The target is a surface-adhesin protein E-like domain-containing protein from Trinickia dinghuensis, possibly just one domain of it: MCASREAVRILQVLRNLLVMMAVITSTSRAYGADWLLAYKDRDGQTDYDRATMVRTGSIVKVWTRTDFMPPKRVAGFRELIGRMVTREIVDCSSRTPATGQETLFDGHLQAVFTWDGDPVFREVSPDSNGAALVMLMCD

The starting binder is a nanobody of 116 residues: QVQLVESGGGLVQPGGRLRLSCAASGFKSPPPVMQWYRQSPGTERELVAAINERGDYTDYGDSVKGRFTISRDNAKTTVYLEMNSLKPEDTATYYCSAYQSSRNYWGRGTQVTVSS

Co-folded model of the target and the binder:
């Protein structure tokens, strides 16, 4: 039997449904990251990812993303630094943050350096960016 | 605990040489940047020199370029500042700094005095 116009239309409908499902899936994955404003300063803007935030007891772990506007000269780096993505850990019982892994990106968002560390909780000054992060995570 | 301990400062005559050392401890991996800053009374802290993690890129303050050399030994987490052709205006407290986890760590400083 030759393929009919109805069979072709049915295949196109099914293909369109599969494309729609793929778009929905891709859209859902795109909304998996949920960047919200944490704070701004004269050098740029920092956001945090609410979608991947983890709360375990008094400990909150979150990714932050700082965009420097314009890309920033940091002494000792060959590249201008345009973005910094940082693992932040906040102890809400002591209201202290600690910083873990950090990746630096240049002005074209190419990774320049990734650094792993052992987070150390530290007191933060009132009205500091660290204090703003603690308020957002714990309040 | 992270600690930075400077050494090698002292009194030297103009045209003299000094070598500063900064021993860093408490870091789990070499910091991506190590730096020397200096400060005279009544002034802001100013960059003297900086070196990246691999040691293949350096920055210098304009007033010290060509006279000072920064170097780094990642096996010991030690950074050095070779200071040549010292001038009275180089008189300052010299601070070692390490960049790690979106912050700078500071040593207590070592005094360099260039005087007749």
């Amino acid at each position: 039997m030759c393929a009919s116009r109805e069979a072709v239309r049915i295949l196109q409908v099914l293909r369109n449904l599969l494309v729609m499902m793929a778009v929905i899936t891709s859209t859902s994955r795109a909304y998996g990251a949920d960047w919200l404003l944490a704070y701004k300063d004269r050098d740029g803007q920092t956001d945090y990812d609410r979608a991947t935030m983890v709360r375990t007891g008094s400990i909150v772990k979150v990714w932050t993303r700082t965009d420097f506007m314009p890309p920033k000269r940091v002494a000792g780096f060959r590249e201008l630094i345009g973005r910094m993505v940082t693992r932040e850990i906040v102890d809400c019982s002591s209201r202290t943050p600690a910083t873990g892994q950090e990746t630096l990106f240049d002005g074209h968002l190419q990774a320049v350096f990734t650094w792993d560390g052992d987070p150390v909780f530290r007191e933060v000054s009132p009205d500091s960016n660290g204090a703003a992060l603690v308020m957002l995570m714990c309040d | 605990q992270v600690q930075l301990v400077e050494s090698g400062g002292g009194l030297v005559q103009p045209g003299g040489r000094l070598r500063l050392s900064c021993a860093a401890s408490g870091f789990k991996s070499p910091p991506p940047v190590m730096q020397w800053y200096r400060q005279s009374p009544g002034t802001e802290r100013e960059l003297v020199a900086a070196i990246n993690e691999r040691g293949d890129y350096t920055d210098y303050g304009d007033s010290v370029k060509g006279r000072f050399t920064i170097s780094r030994d990642n096996a010991k987490t030690t950074v050095y500042l070779e200071m040549n052709s010292l001038k009275p205006e180089d008189t300052a407290t010299y601070y070692c700094s390490a960049y790690q986890s979106s912050r700078n760590y500071w040593g207590r400083g070592t005094q360099v005095t260039v005087s007749s």

The site on the target combines a loop, Val74 to Arg78, with strands carrying hydrophobic residues such as Met84, Leu104, Phe113 and Trp115, as well as the acidic Glu102. The nanobody's CDR2 lies mainly against the loop, CDR3 meets the strands, and CDR1 touches both. Numbering is sequential along each chain and follows no antibody scheme. All structures and outcomes here come from computation, not measurement. Each candidate is compared with the baseline, the best design so far.

The first candidate carries Gln100→Ser in CDR3, where the glutamine rests against target Trp115. The change is predicted to be advantageous and enters the baseline. Serine keeps that contact, and binder Phe27 and Pro31 now reach the same tryptophan. A smaller side chain probably lets CDR1 settle around the ring.

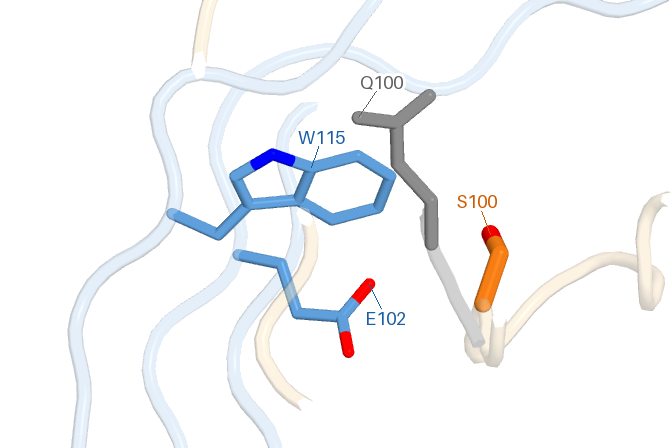
Gln100→Ser, with the old side chain gray, the new one orange, and target Glu102 and Trp115 blue. Each close-up shows one of several predicted models, with close polar atoms joined by dashes; the discussion ignores those that don't recur across predictions.

Glu53→Thr shortens a CDR2 residue that lies against target Phe113. Computed binding goes down, so glutamate stays. Threonine only grazes the ring, suggesting that the length of glutamate supplies useful packing.

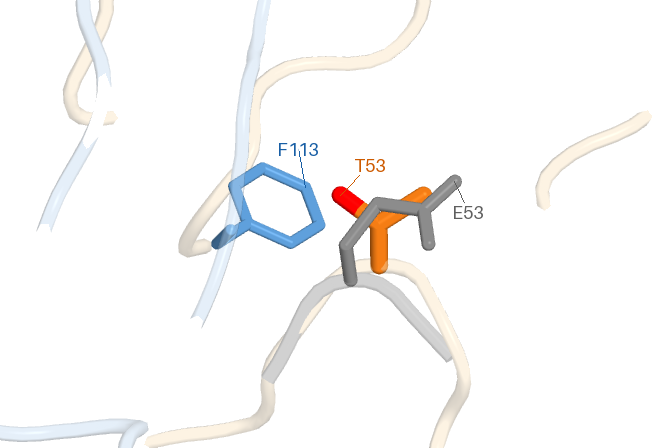
Glu53→Thr beside target Phe113.

Asp59→Gln replaces a CDR2 side chain hydrogen-bonded to the backbone of target Gly76. This is expected to hurt and is not kept. Glutamine preserves the bond and adds contact with target Ala75, but CDR1 loses packing on target Trp115 and Phe77. Accommodating the longer side chain may disturb the fit elsewhere.

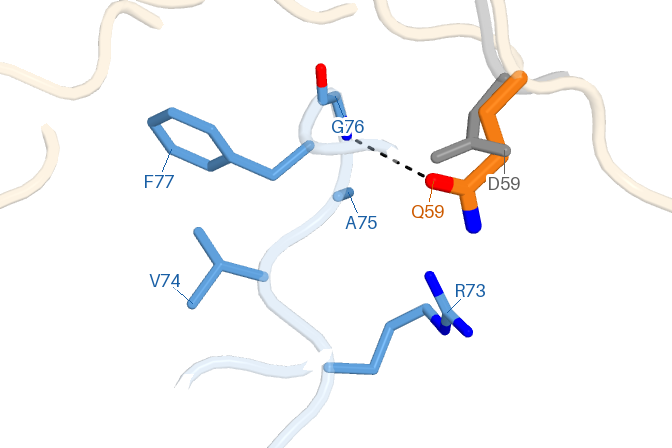
Asp59→Gln with target residues Arg73 to Phe77.

Ala50→Ser adds a hydroxyl where CDR2 touches target Ala75. The change is predicted to be severely damaging, and alanine remains. No reliable bound arrangement emerges, so it is only a conjecture that this small nonpolar contact cannot accept a polar group.

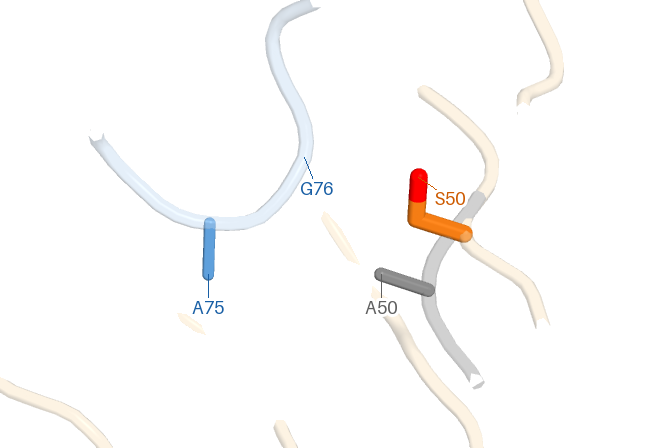
Ala50→Ser near target Ala75 and Gly76.

In CDR1, Ser29→Leu alters a residue that hydrogen-bonds to target Trp115 through both backbone and side chain. The modelled interface deteriorates sharply, and the baseline stands. Leucine makes neither bond, and binder Phe27 and Pro31 lose their hold on the tryptophan. The small polar residue likely anchors this stretch of CDR1.

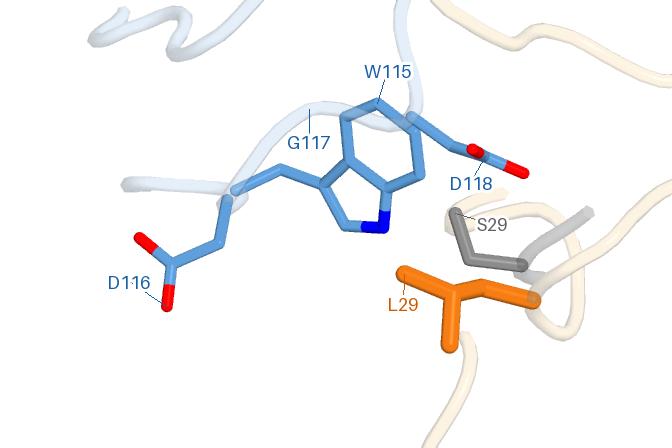
Ser29→Leu in superposed binders, with target residues Trp115 to Asp118.

Ser101→Asn changes a CDR3 residue that touches target Met84 and hydrogen-bonds to target Glu102. It is expected to reduce affinity and is set aside. Asparagine bonds instead to target Trp115 and the backbones of target Thr99, Gly100 and Asp118. These new bonds apparently do not repay the move away from the original partners.

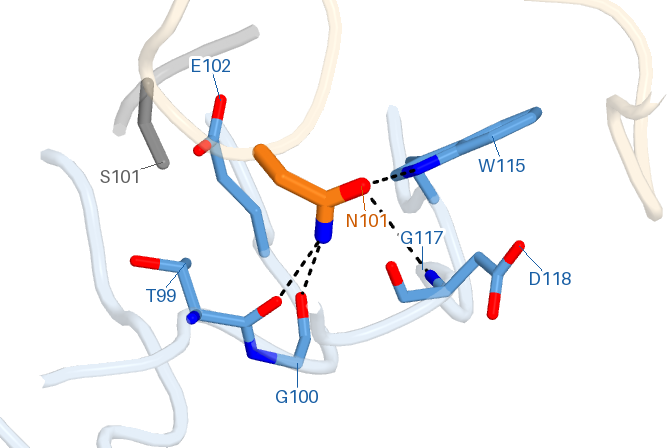
Ser101→Asn in superposed binders, with target Thr99, Gly100, Glu102, Trp115 and Asp118.

Tyr57→Ser removes a CDR2 ring lying across target Gly76, Phe77 and Arg78. Computed binding falls, and tyrosine is retained. The nanobody docks differently, with the serine touching target Phe113 and bonding to the backbone of target Thr114. Serine may be too short to hold the target loop.

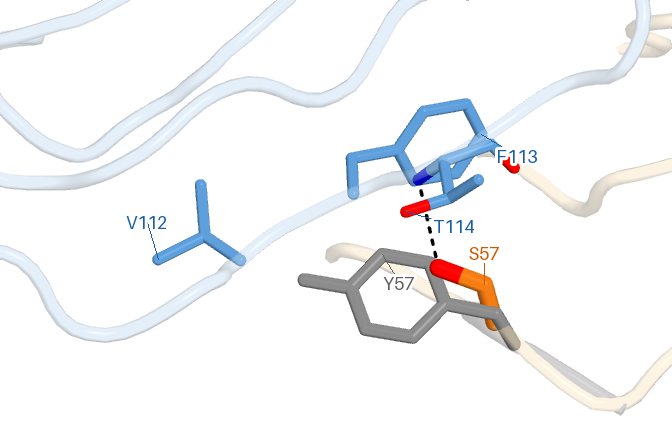
Tyr57→Ser in superposed binders, with target Val112, Phe113 and Thr114.

Gln35→Leu replaces an amide that hydrogen-bonds to the backbone of target Ala75. The change is predicted to be damaging and is dropped. Leucine's side chain cannot form that bond and scarcely reaches the alanine, so it probably gives up a polar anchor for little packing in return.

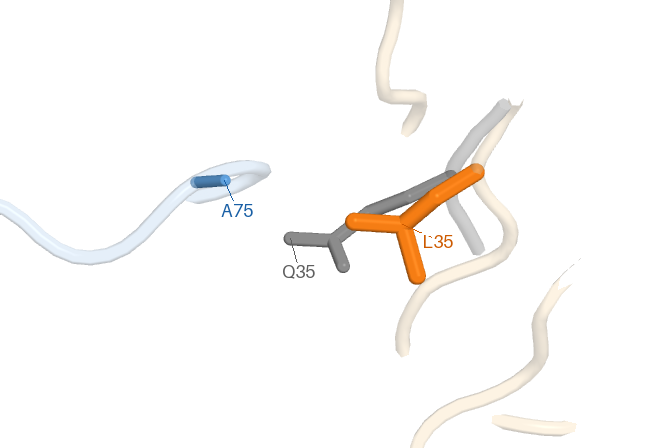
Gln35→Leu beside target Ala75.

Asp56→Leu removes the CDR2 charge that forms a salt bridge with target Arg78. Affinity is expected to be greatly reduced, so aspartate stays. The model cannot place this candidate on the target with confidence. The charge pair may help orient CDR2, although there are no new contacts to confirm this.

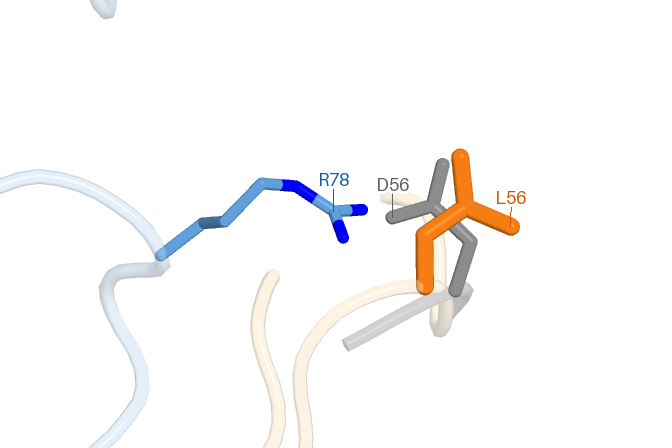
Asp56→Leu overlaid on the baseline complex, with target Arg78.

Tyr99→Phe takes the hydroxyl off a CDR3 ring that contacts target Val74 and Phe77. The modelled interface improves greatly, and this candidate becomes the baseline. Phenylalanine keeps the Val74 contact, while binder Asn52 gains a backbone-to-backbone hydrogen bond with target Gly76 and binder Ser29 meets target Asp116. A less polar ring may suit these hydrophobic neighbours and let the loops seat better, though its own contacts do not explain so large a gain.

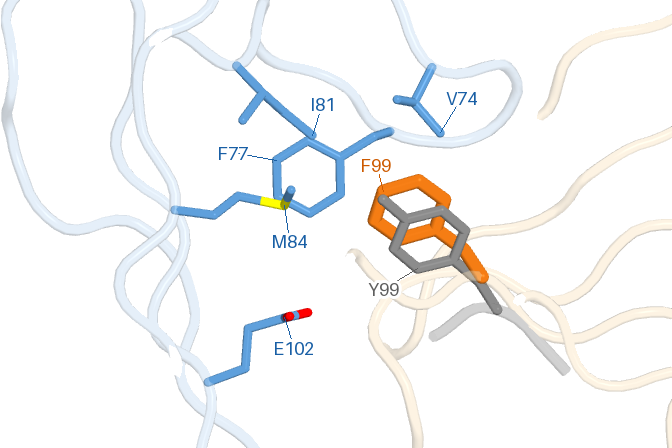
Tyr99→Phe among target Val74, Phe77, Ile81, Met84 and Glu102.

Ile51→Asp puts a charge at a CDR2 position that only brushes target Gly76. Computed binding drops steeply, and the change is discarded. Aspartate finds no stable partner on the target, the nanobody shifts, and CDR1 loses contacts with target Trp115 and Asp116. The isoleucine may support the nanobody's own fold, which would make the effect indirect.

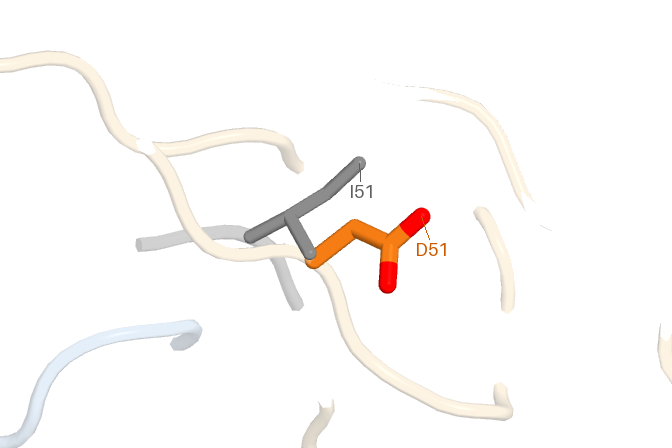
Ile51→Asp, with no target residue near enough to draw.

Ser101→Pro replaces the serine that still touches target Met84 and bonds to target Glu102. The change is expected to enhance affinity and is carried forward. Proline nestles against target Phe68, Ile81, Met84 and Leu104, while binder Ser100 and Ser102 take up hydrogen bonding to the glutamate. Unlike asparagine, the compact nonpolar ring seems to match this hydrophobic patch, and it may also stiffen CDR3.

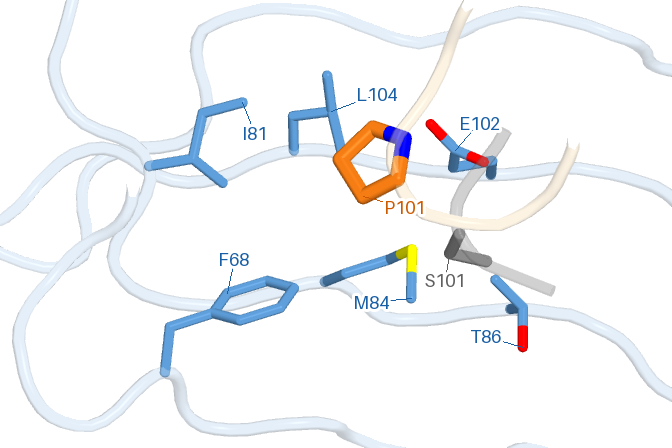
Ser101→Pro among target Phe68, Ile81, Met84, Glu102 and Leu104.

Arg103→Trp exchanges a CDR3 residue with several target partners: a salt bridge to Glu102, hydrogen bonds to the Thr99 and Gly100 backbones, and packing against Thr99 and Trp115. This is expected to hurt badly, and arginine is kept. Tryptophan lies against target Thr99, Trp115 and Gly117 but makes none of the polar links. Bulk appears to be a poor substitute for them.

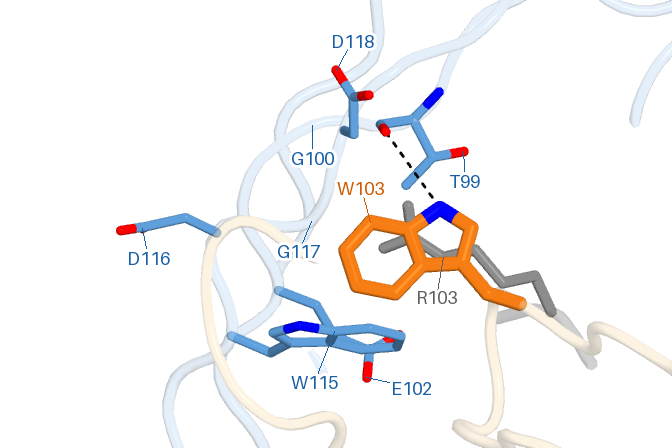
Arg103→Trp with target Thr99, Gly100, Glu102, Trp115 and Gly117.

Ser100→Asn enlarges a residue that now bonds to target Glu102 as well as touching target Trp115. The modelled interface deteriorates, leaving the baseline unchanged. Asparagine keeps the packing but loses the bond, and binder Arg103 loses its salt bridge. The larger group probably disrupts the network around the glutamate.

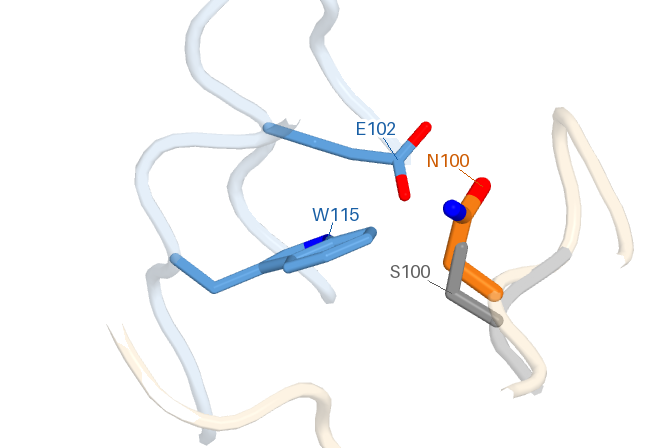
Ser100→Asn near target Glu102 and Trp115.

Ser100→Asp places an acid at the same position, where serine contacts target Glu102 and Trp115. Computed binding goes down markedly, so serine again stays. Aspartate sits close to the negatively charged glutamate, and binder Pro32 loses packing on target Phe77 and Leu104. Charge repulsion likely explains why the penalty exceeds that of the similarly sized asparagine.

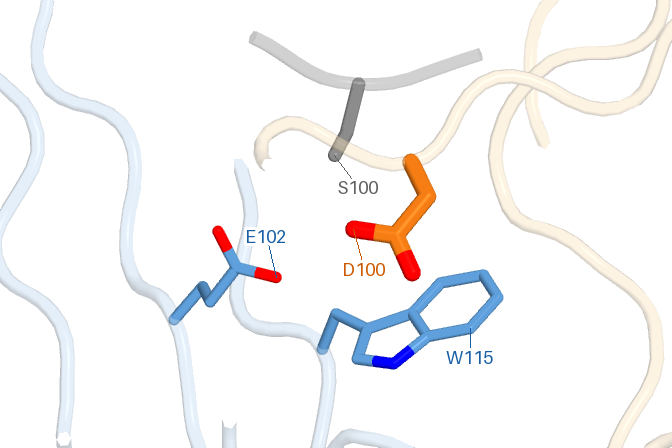
Ser100→Asp near target Glu102 and Trp115.

Pro32→Val alters a CDR1 residue seated among target Phe77, Leu104, Phe113 and Trp115. The change is predicted to be highly damaging and is not adopted. Valine retains only the tryptophan contact, and binder Ser29 and Asn52 lose hydrogen bonds to the target backbone. Proline's ring probably both fits this cluster and sets the shape of the loop.

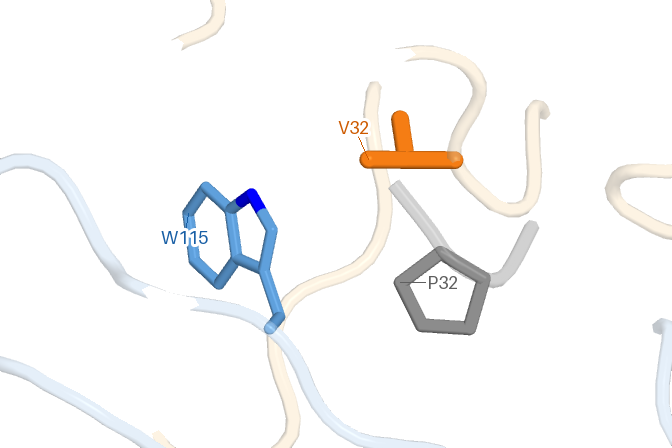
Pro32→Val in superposed binders, with target Trp115.

Tyr57→Gln puts a flexible amide in place of the ring spanning target Gly76, Phe77 and Arg78. It is predicted to be tolerated, with no clear gain, so the baseline keeps tyrosine. Glutamine still lies against Phe77 and Arg78, and the backbone of binder Asp56 gains a bond to that arginine. Taken with the serine result, this suggests that reach matters more here than aromaticity.

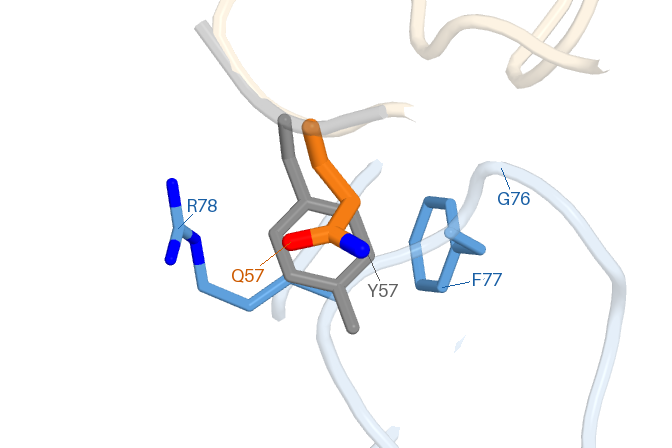
Tyr57→Gln alongside target Gly76, Phe77 and Arg78.

Pro32→Met introduces a long, flexible side chain where proline meets target Phe77, Leu104, Phe113 and Trp115. The modelled interface deteriorates severely, and proline remains. Like valine, methionine holds only Trp115, and the same hydrogen bonds disappear. Hydrophobicity alone seems insufficient without proline's geometry.

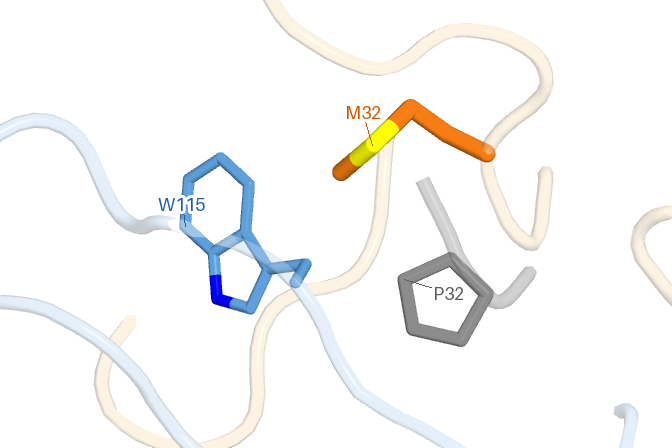
Pro32→Met in superposed binders, with target Trp115.

The best design carries Tyr99→Phe + Gln100→Ser + Ser101→Pro. Its interface is confidently modelled, and its predicted binding is far better than that of the starting nanobody. Its sequence is: QVQLVESGGGLVQPGGRLRLSCAASGFKSPPPVMQWYRQSPGTERELVAAINERGDYTDYGDSVKGRFTISRDNAKTTVYLEMNSLKPEDTATYYCSAFSPSRNYWGRGTQVTVSS

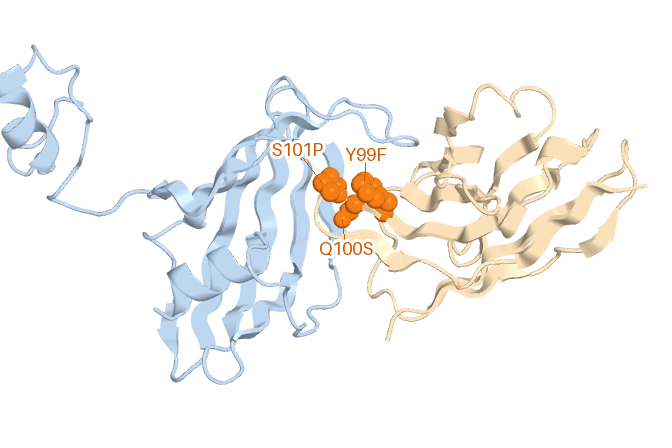
The whole complex, with the target pale blue, the binder pale orange, and binder Phe99, Ser100 and Pro101 as orange spheres.

Against this target, the predictions favor close hydrophobic fit combined with specific polar links. In CDR3, they favor phenylalanine at position 99 beside target Val74, and proline at 101 on the patch formed by target Phe68, Ile81, Met84 and Leu104. Binder Ser100, Ser102 and Arg103 supply the small hydrogen-bonding groups and positive charge that suit target Glu102. In CDR1, Pro32 fits the target's aromatic cluster, Phe27 and Pro31 cover target Trp115, and Ser29 bonds to the nearby backbone. The target loop is best met by the binder's small Ala50, hydrogen bonds from Gln35 and Asp59, an acid at 56, and a long side chain such as tyrosine or glutamine at 57.

On the binder, the predictions disfavor larger or acidic residues at 100, valine or methionine at 32, serine at 50, aspartate at 51, and short side chains at 53 or 57. They also weigh against trading the polar anchors at 29, 35, 56 and 103 for hydrophobic bulk.